# Diphosphoinositol polyphosphate phosphohydrolase 2-like isoform X1 from *Rhopilema esculentum* and a 64-residue minibinder: a study in substitutions

Target sequence (possibly one domain of the protein): MKERIIDLRTYDKEGFKRRAGCVCIKDERKSEVLLVSSSKYVNKWIIPGGAIEPGEDPVSAAVREVEEEAGVRGSVVGFLGIFQNDVSKSRTYIYILKVDNECTYMENKENRQIKWFAVQQALEELCHKPVQQKYLLKMMSKISTSGVEGNESYMENIIT

Starting binder: VDEDDDDELRIILRLLLFYLRAIAANGSHKNKSAWKFAYILFKIAVRAANQAFEYDDDDDDDDR

This is the structural model for those sequences.
């Protein structure tokens, strides 16, 4: 009966809120990422994510939050790690999700805007979220160290 | 805070190095985007080096 106010948050042993989210990519070039409008701050963009619920795997939470907030589905193609935010006292599991060519209409009903940004522009848009900038930096660093031709190709895609 | 905070400057400097090498290897007509990106990375590095705490919540109150 009390569905209006249900605290579905989970906490780790150290008392940090457990969260999950995704850096959503358009394709394997990883030159564009999807951001969603902030529901809390006017004219700000964020990486989609939210609380891991009781009994929920982090990867399942990440996929669910992306679907709820951005209205997109895709395939998880990587894991960037767990990122701590000391202001909010949270630890967030961040996956890389390659978005299918479909946007579901569910998030359109919640008035959340979504937009694809070149990754360098997304870094700039996330200046109000230093921890979320770390998600992008981690993804970029893994690309730059994973293969020789991958390094050069990725840099060319970003600068063009 | 975990090991990633100490790694952030290392990641940024590595990206700057790769990016500056790409600028040096490529023609000048693509340098505008390259310099913009280097500038963004430099700003993030300065913030991290100064250890400035900026407000950074998760932006996720009851938005599930």

Every structure and every binding result described here was computed, not measured at the bench.

1. The first mutant, E8M/Y19F, altered two residues on the binder's helix 1. In the parent, here the starting design, E8 lay against target K134, and Y19 packed among target M155, I158 and I159. The mutant ranked far better and became the new parent. M8 kept K134 and added L137, while F19 kept its three partners and added M140. Both substitutions exchanged a polar or charged group for a more nonpolar surface, which probably suits this greasy stretch of the target, though the two were not tested apart.

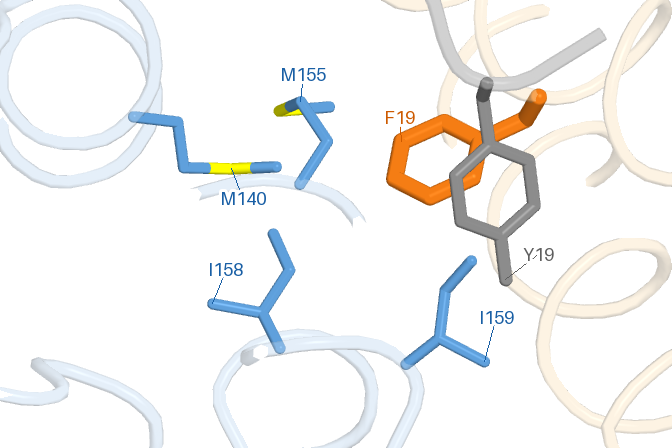
Y19F with target M140, M155, I158 and I159 in blue; the old tyrosine is gray and the new phenylalanine orange. In every panel, a dashed line is a polar contact in that particular model; the text follows the consensus of the predictions, so the two can differ.

2. The next mutant, F18W/A22Y/F37K/I44L, changed both helices. On helix 1, F18 packed on target M155, and A22 made slight contact with I159. On helix 2, F37 sat among target V119, Q120, L123, M140 and I158, and I44 touched Q133 and L137. Predicted affinity fell sharply, and the parent was kept. The binder was modelled in a different pose, with none of the four new side chains in steady contact with the target. F37K may have contributed, since lysine brings a charge to a largely nonpolar site, but the four effects cannot be separated.

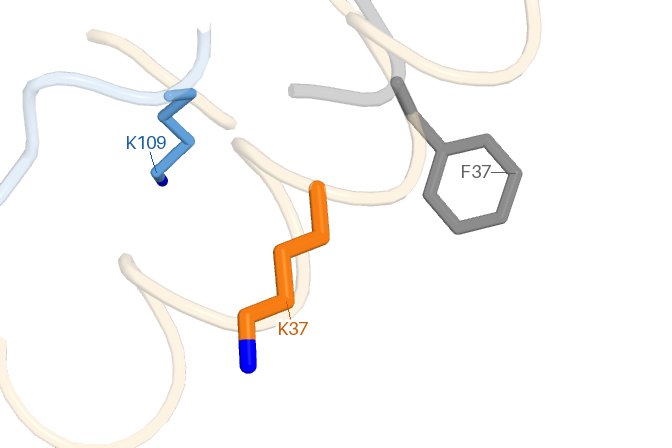
F37K with target K109, the old binder laid onto the new pose.

3. D7E/F18M/I40L was built on the same parent. D7, on helix 1, had no steady contact; F18 packed on target M155; I40, on helix 2, packed on target L123 and E124. The mutant ranked far worse and was set aside. Its pose had shifted too: M18 now met target P54, L40 met E68 and K109, and E7 still touched nothing steadily. All three substitutions are chemically mild, and the contacts do not explain why the pose moved.

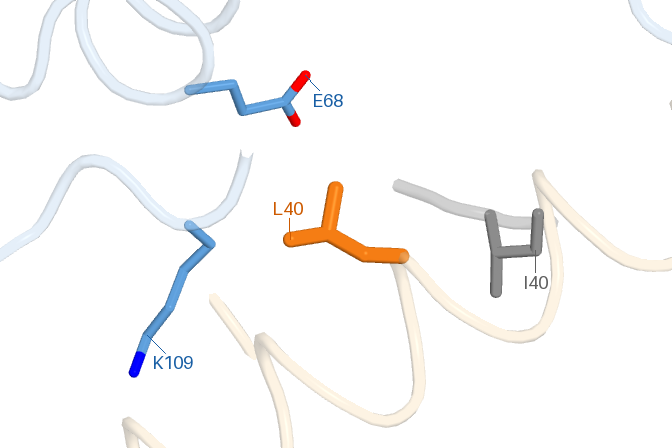
I40L with target E68 and K109, the old binder laid onto the new pose.

4. E3V/A34E/F37M/I40L combined a change in the N-terminal loop with three on helix 2. Neither E3 nor A34 had a steady contact in the parent. F37 packed on target V119, Q120, L123, M140 and I158, and I40 on L123 and E124. This mutant was predicted to improve binding and became the parent. V3 now packed on target F83 and E34 on I159. M37 kept Q120, L123 and I158 and gained I159, while L40 held the same two partners as before. Some contacts disappeared, including F19 with M140 and the hydrogen bond from S33 to the backbone of I159. The new nonpolar contact between V3 and F83 may have helped, but no single substitution can be credited.

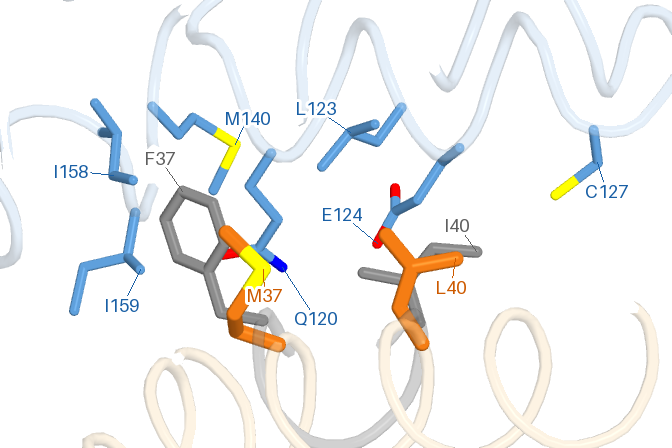
F37M and I40L with target Q120, L123, E124, C127, M140, I158 and I159.

5. K30G/D59N changed two loop positions. K30 had no steady contact, whereas D59, in the acidic C-terminal tail, hydrogen-bonded to target S38 and packed on Y41, I46 and K129. Predicted affinity was essentially unchanged, so the parent stayed. N59 made only slight contact with target K40, S88 and K129. Neighboring D57 lost its contacts with Y41 and its salt bridge to K129, while S33 gained packing on T160. Asparagine lacks aspartate's charge, which may account for the looser tail, but the contacts do not show why the ranking held.

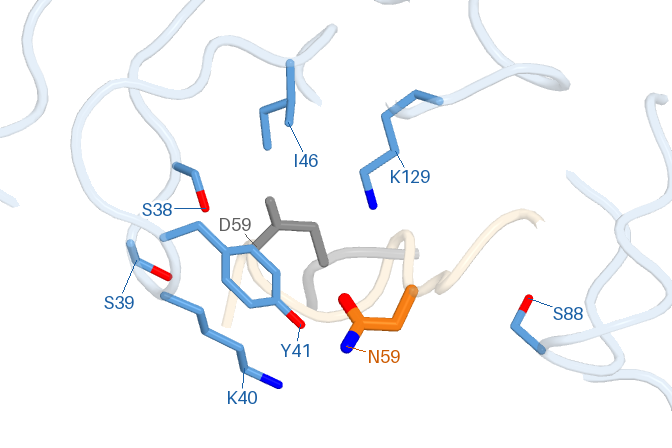
D59N with target S38, S39, K40, Y41, I46, S88 and K129.

6. R47W/D56N altered the end of helix 2 and the tail. R47 packed on target P130 and hydrogen-bonded to Q133. D56 packed on K129, P130 and V131, made a backbone hydrogen bond to N85, and used its side chain to hydrogen-bond to the backbone of V131. The mutant was predicted to impair binding severely, and the parent was retained. The binder could not be placed reliably, so no new contacts can be read. Losing the negative charge beside K129 may have contributed, although R47W could equally be responsible.

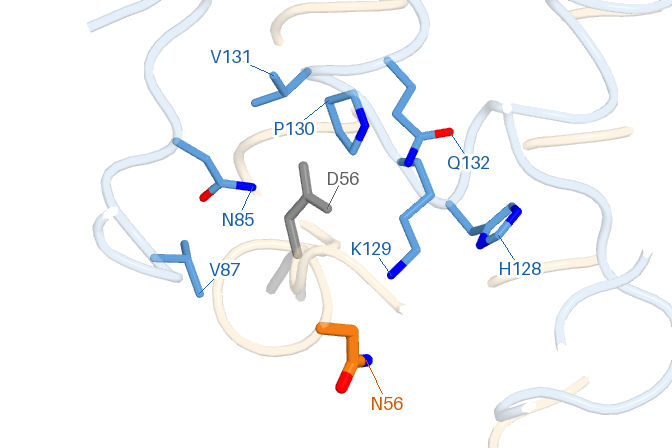
D56N with target N85, V87, H128, K129, P130, V131 and Q132.

7. V1S/F19W/S33A/R64N touched both termini and both helices. V1 packed on target Q84 and R91, F19 on M155 and I159, and S33 on I159; R64 made slight contact with K40. The mutant ranked far worse, leaving the parent in place. Its position on the target was too uncertain to interpret. Tryptophan is larger than phenylalanine and may have fitted poorly at position 19, but three other substitutions came with it.

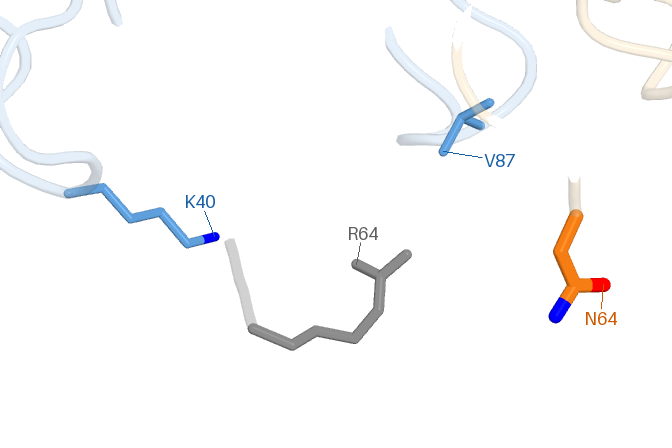
R64N with target K40 and V87, the mutant laid onto the parent's pose.

8. I11M/D57Q paired a helix 1 residue with one in the tail. I11 packed on target L137 and S141. D57 formed salt bridges with K40 and K129, packed on and hydrogen-bonded to Y41, and made a backbone hydrogen bond to K129. Predicted affinity fell, and the parent was kept. M11 lay on K138 and S141 instead, losing L137, while Q57 packed on V87 and P130. D56 lost its hydrogen bonds to N85 and V131. Neutral glutamine cannot form D57's salt bridges, a plausible part of the loss, though I11M was not isolated.

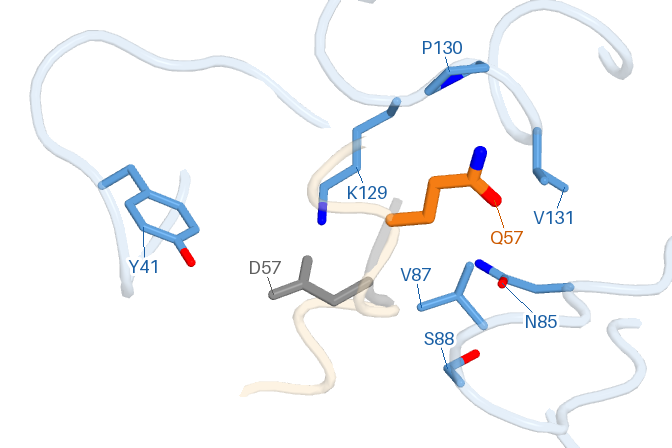
D57Q with target Y41, N85, V87, S88, K129, P130 and V131.

9. D2S/K36Y changed the N-terminal loop and helix 2. The D2 side chain hydrogen-bonded to the backbone of target I82, and K36 only grazed Q120 and E124. The mutant ranked far worse and was not carried forward. No dependable pose emerged, and the parent's modest contacts at these positions do not explain so large a fall.

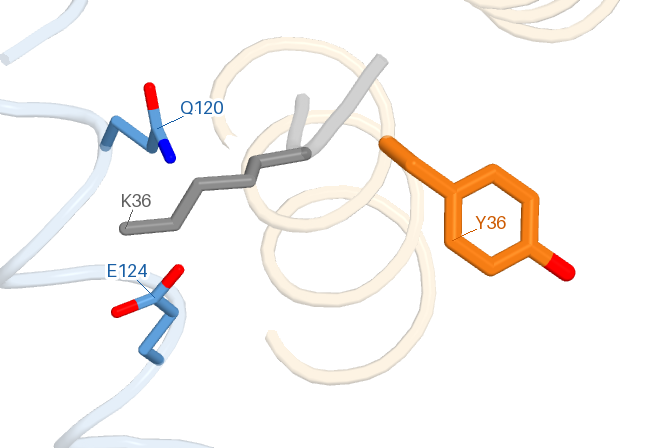
K36Y with target Q120 and E124, the mutant laid onto the parent's pose.

10. Y55R/R64Y altered two loop residues. Y55 packed on target V87, and R64 made slight contact with K40. Predicted affinity dropped steeply, so the parent remained. The modelled placement was again unreliable. Arginine puts a charge where an aromatic ring had met nonpolar V87, which may have hurt, but R64Y was changed at the same time.

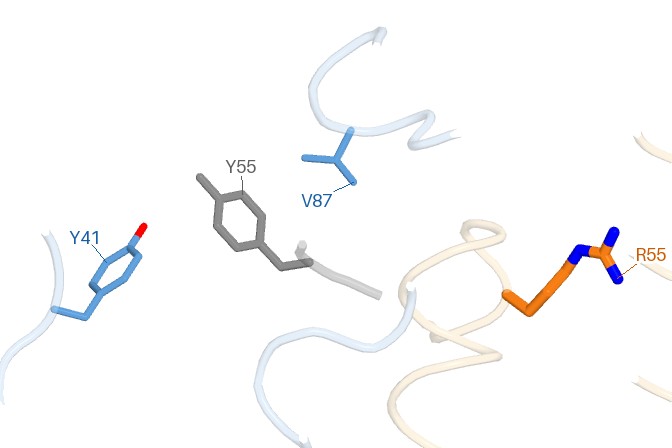
Y55R with target Y41 and V87, the mutant laid onto the parent's pose.

11. D2L/D57Y/D63W replaced three acids. D2 hydrogen-bonded to the backbone of target I82; D57 held K40, K129 and Y41 as described above; D63 lightly touched R9. The mutant ranked about level with the parent, which was kept. L2 packed on I82 and R91, Y57 on H128, and W63 on R9. V1 and V3 gained backbone hydrogen bonds with I82, while D58 lost those to N85 and S90. The added nonpolar contact from L2 may have offset some of the lost polar contacts in the tail.

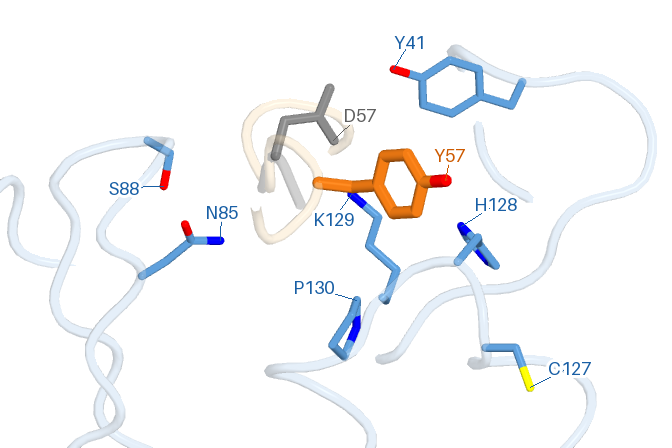
D57Y with target Y41, N85, S88, C127, H128, K129 and P130.

12. M8T/L15M/D59L/D62E spanned helix 1 and the tail. M8 packed on target K134 and L137, and L15 on M140. D59 hydrogen-bonded to S38 and packed on Y41, I46 and K129, while D62 made slight contact with R9. The mutant was predicted to bind far less well, and the parent stood. The binder had no trustworthy position in the model. Threonine offers less nonpolar surface than methionine for L137, one possible factor among four.

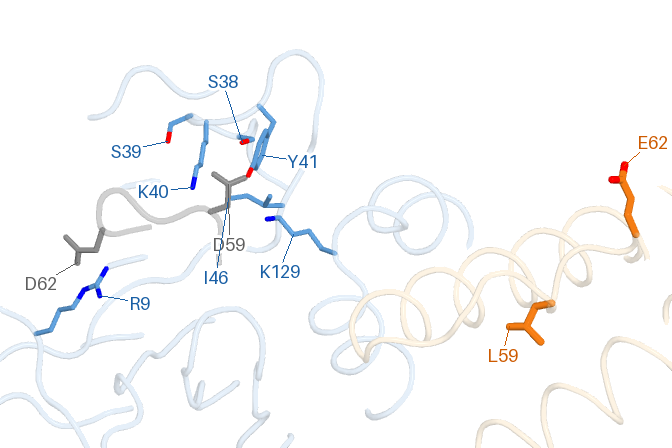
D59L and D62E with target R9, S38, S39, K40, Y41, I46 and K129, the mutant laid onto the parent's pose.

13. M8E/D59K returned position 8 to its starting glutamate and reversed the charge at position 59. M8 packed on target K134 and L137; D59 had the contacts just described. The mutant ranked far worse and was dropped, with no reliable pose to examine. Lysine at 59 would bring a positive charge close to K129, so repulsion is a likely contributor, though M8E may also have cost affinity in the prediction.

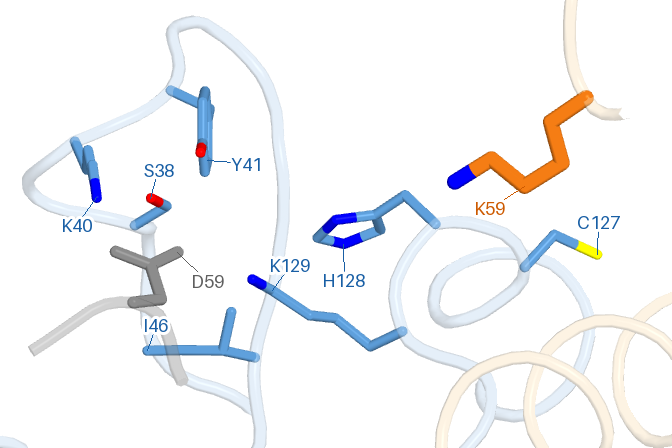
D59K with target S38, K40, Y41, I46, C127, H128 and K129, the mutant laid onto the parent's pose.

14. D58Y/D60E changed two tail acids. D58 formed a salt bridge with target R19 and hydrogen-bonded to N85, S88 and S90; D60 also formed a salt bridge with R19. Predicted affinity barely moved, and the parent was retained. Y58 kept only a backbone hydrogen bond, to K129, and E60 packed on I46. Y55 lost V87, and D56 lost its hydrogen bonds to N85 and V131. At the other end, D2 packed on I82 and V3 gained a backbone hydrogen bond with it, which may have compensated in part.

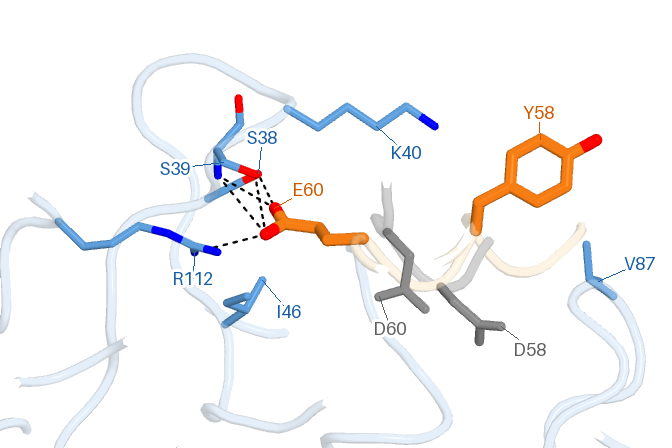
D58Y and D60E with target S38, S39, K40, I46, V87 and R112, the old binder laid onto the new pose.

15. M8F/F18N/D58S/D63Q changed two helix 1 residues and two in the tail. M8 packed on target K134 and L137, and F18 on E152 and M155. D58 held R19, N85, S88 and S90, while D63 lightly touched R9. The mutant ranked much the same as the parent, which was not replaced. F8 kept M8's partners and added F83 and K138; N18 kept only M155. S58 hydrogen-bonded to K40 and, through its backbone, to K129, while Q63 had no steady contact. D61 formed a salt bridge with R19, perhaps making up for some of the charge lost at 58.

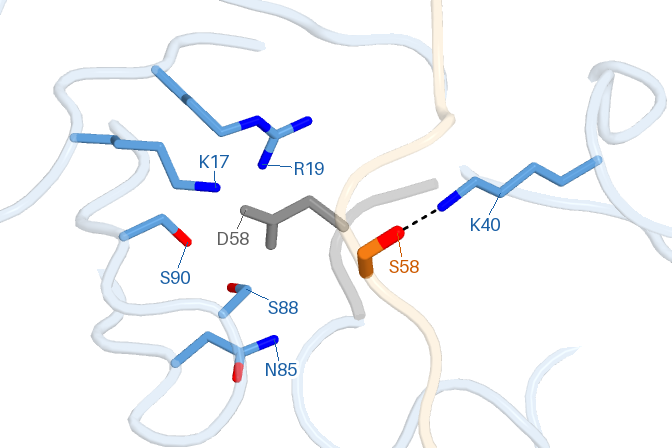
D58S with target K17, R19, K40, N85, S88 and S90.

16. D2I/D4T/F18M returned to the N-terminal loop and helix 1. D2 hydrogen-bonded to the backbone of target I82, D4 had no steady contact, and F18 packed on E152 and M155. The mutant ranked better and became the parent. I2 packed on I82 and R91, and M18 on S144 and M155; T4 still had no steady contact. V1 and V3 both gained backbone hydrogen bonds with I82. The nonpolar match between I2 and I82 may have favored this arrangement, but the three substitutions were not separated.

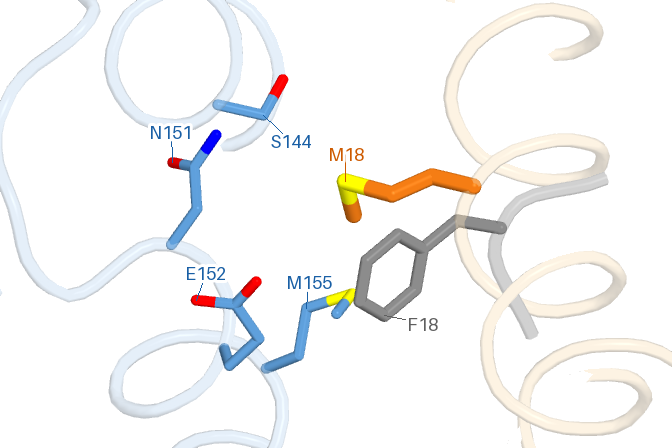
F18M with target S144, N151, E152 and M155.

17. S33A/K36R altered two helix 2 residues. S33 packed on target I159 and hydrogen-bonded to the backbone of T160; K36 only brushed Q120 and E124. Predicted affinity fell sharply, and the parent was kept. The mutant could not be positioned with confidence. Alanine cannot make serine's side-chain hydrogen bond, a plausible contributor, while K36R preserved the charge and its effect remains unknown.

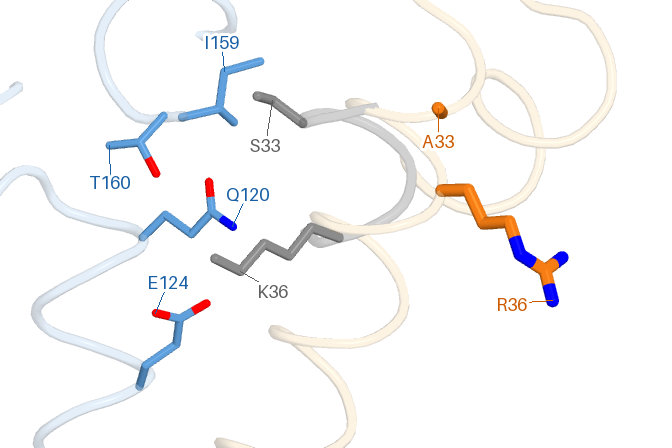
S33A and K36R with target Q120, E124, I159 and T160, the mutant laid onto the parent's pose.

The best design overall was therefore D2I/D4T/F18M, carrying the substitutions accepted before it. It ranked far better than the starting binder.

Final binder: VIVTDDDMLRIILRLLLMFLRAIAANGSHKNKSEWKMAYLLFKIAVRAANQAFEYDDDDDDDDR

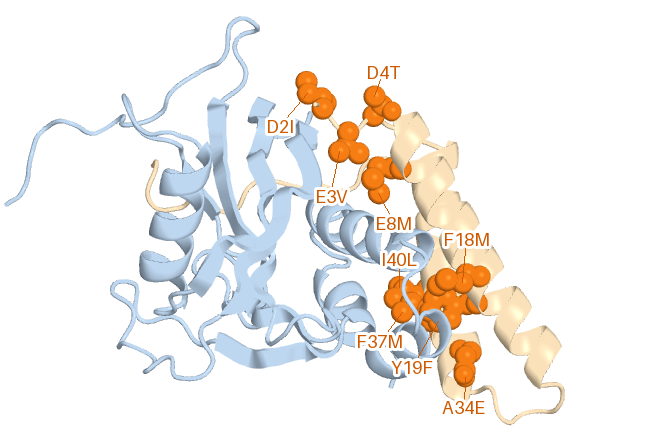
The whole final complex, with the target pale blue, the binder pale orange and the side chains that differ from the start shown as orange spheres.

**What this target wants from a binder**

The predictions favor a nonpolar helical face flanked by polar and acidic contacts. On helix 1, positions 8, 11, 12, 15, 18 and 19 meet the target around L137, M140, M155 and I158. Position 8 appears to suit methionine, and phenylalanine was tolerated in combination; glutamate and threonine appeared only in mutants that ranked far worse. Phenylalanine is the favored choice at 19, while tryptophan there remains suspect rather than proven harmful. Position 18 is more permissive: methionine was accepted in one combination but not in another.

On helix 2, M37 and L40 serve the nonpolar surface around L123, with M37 also reaching I158 and I159. A lysine at 37 is best avoided. S33 is worth keeping for its hydrogen bond to the backbone of T160, and R47 for its contacts with P130 and Q133, although neither was tested alone.

In the N-terminal loop, nonpolar side chains at 2 and 3 suit I82 and F83, and the backbone there can pair with I82. In the tail, acids at 56 to 60 suit the positive charges of R19, K40 and K129. Single losses at 57, 58 or 59 were sometimes tolerated alongside other changes, so the acids seem to share the work. A positive charge at 59 is a poor prospect, and Y55 is a sensible match for V87. Because nearly every lesson comes from combined substitutions, each is a guide to the next design rather than a rule.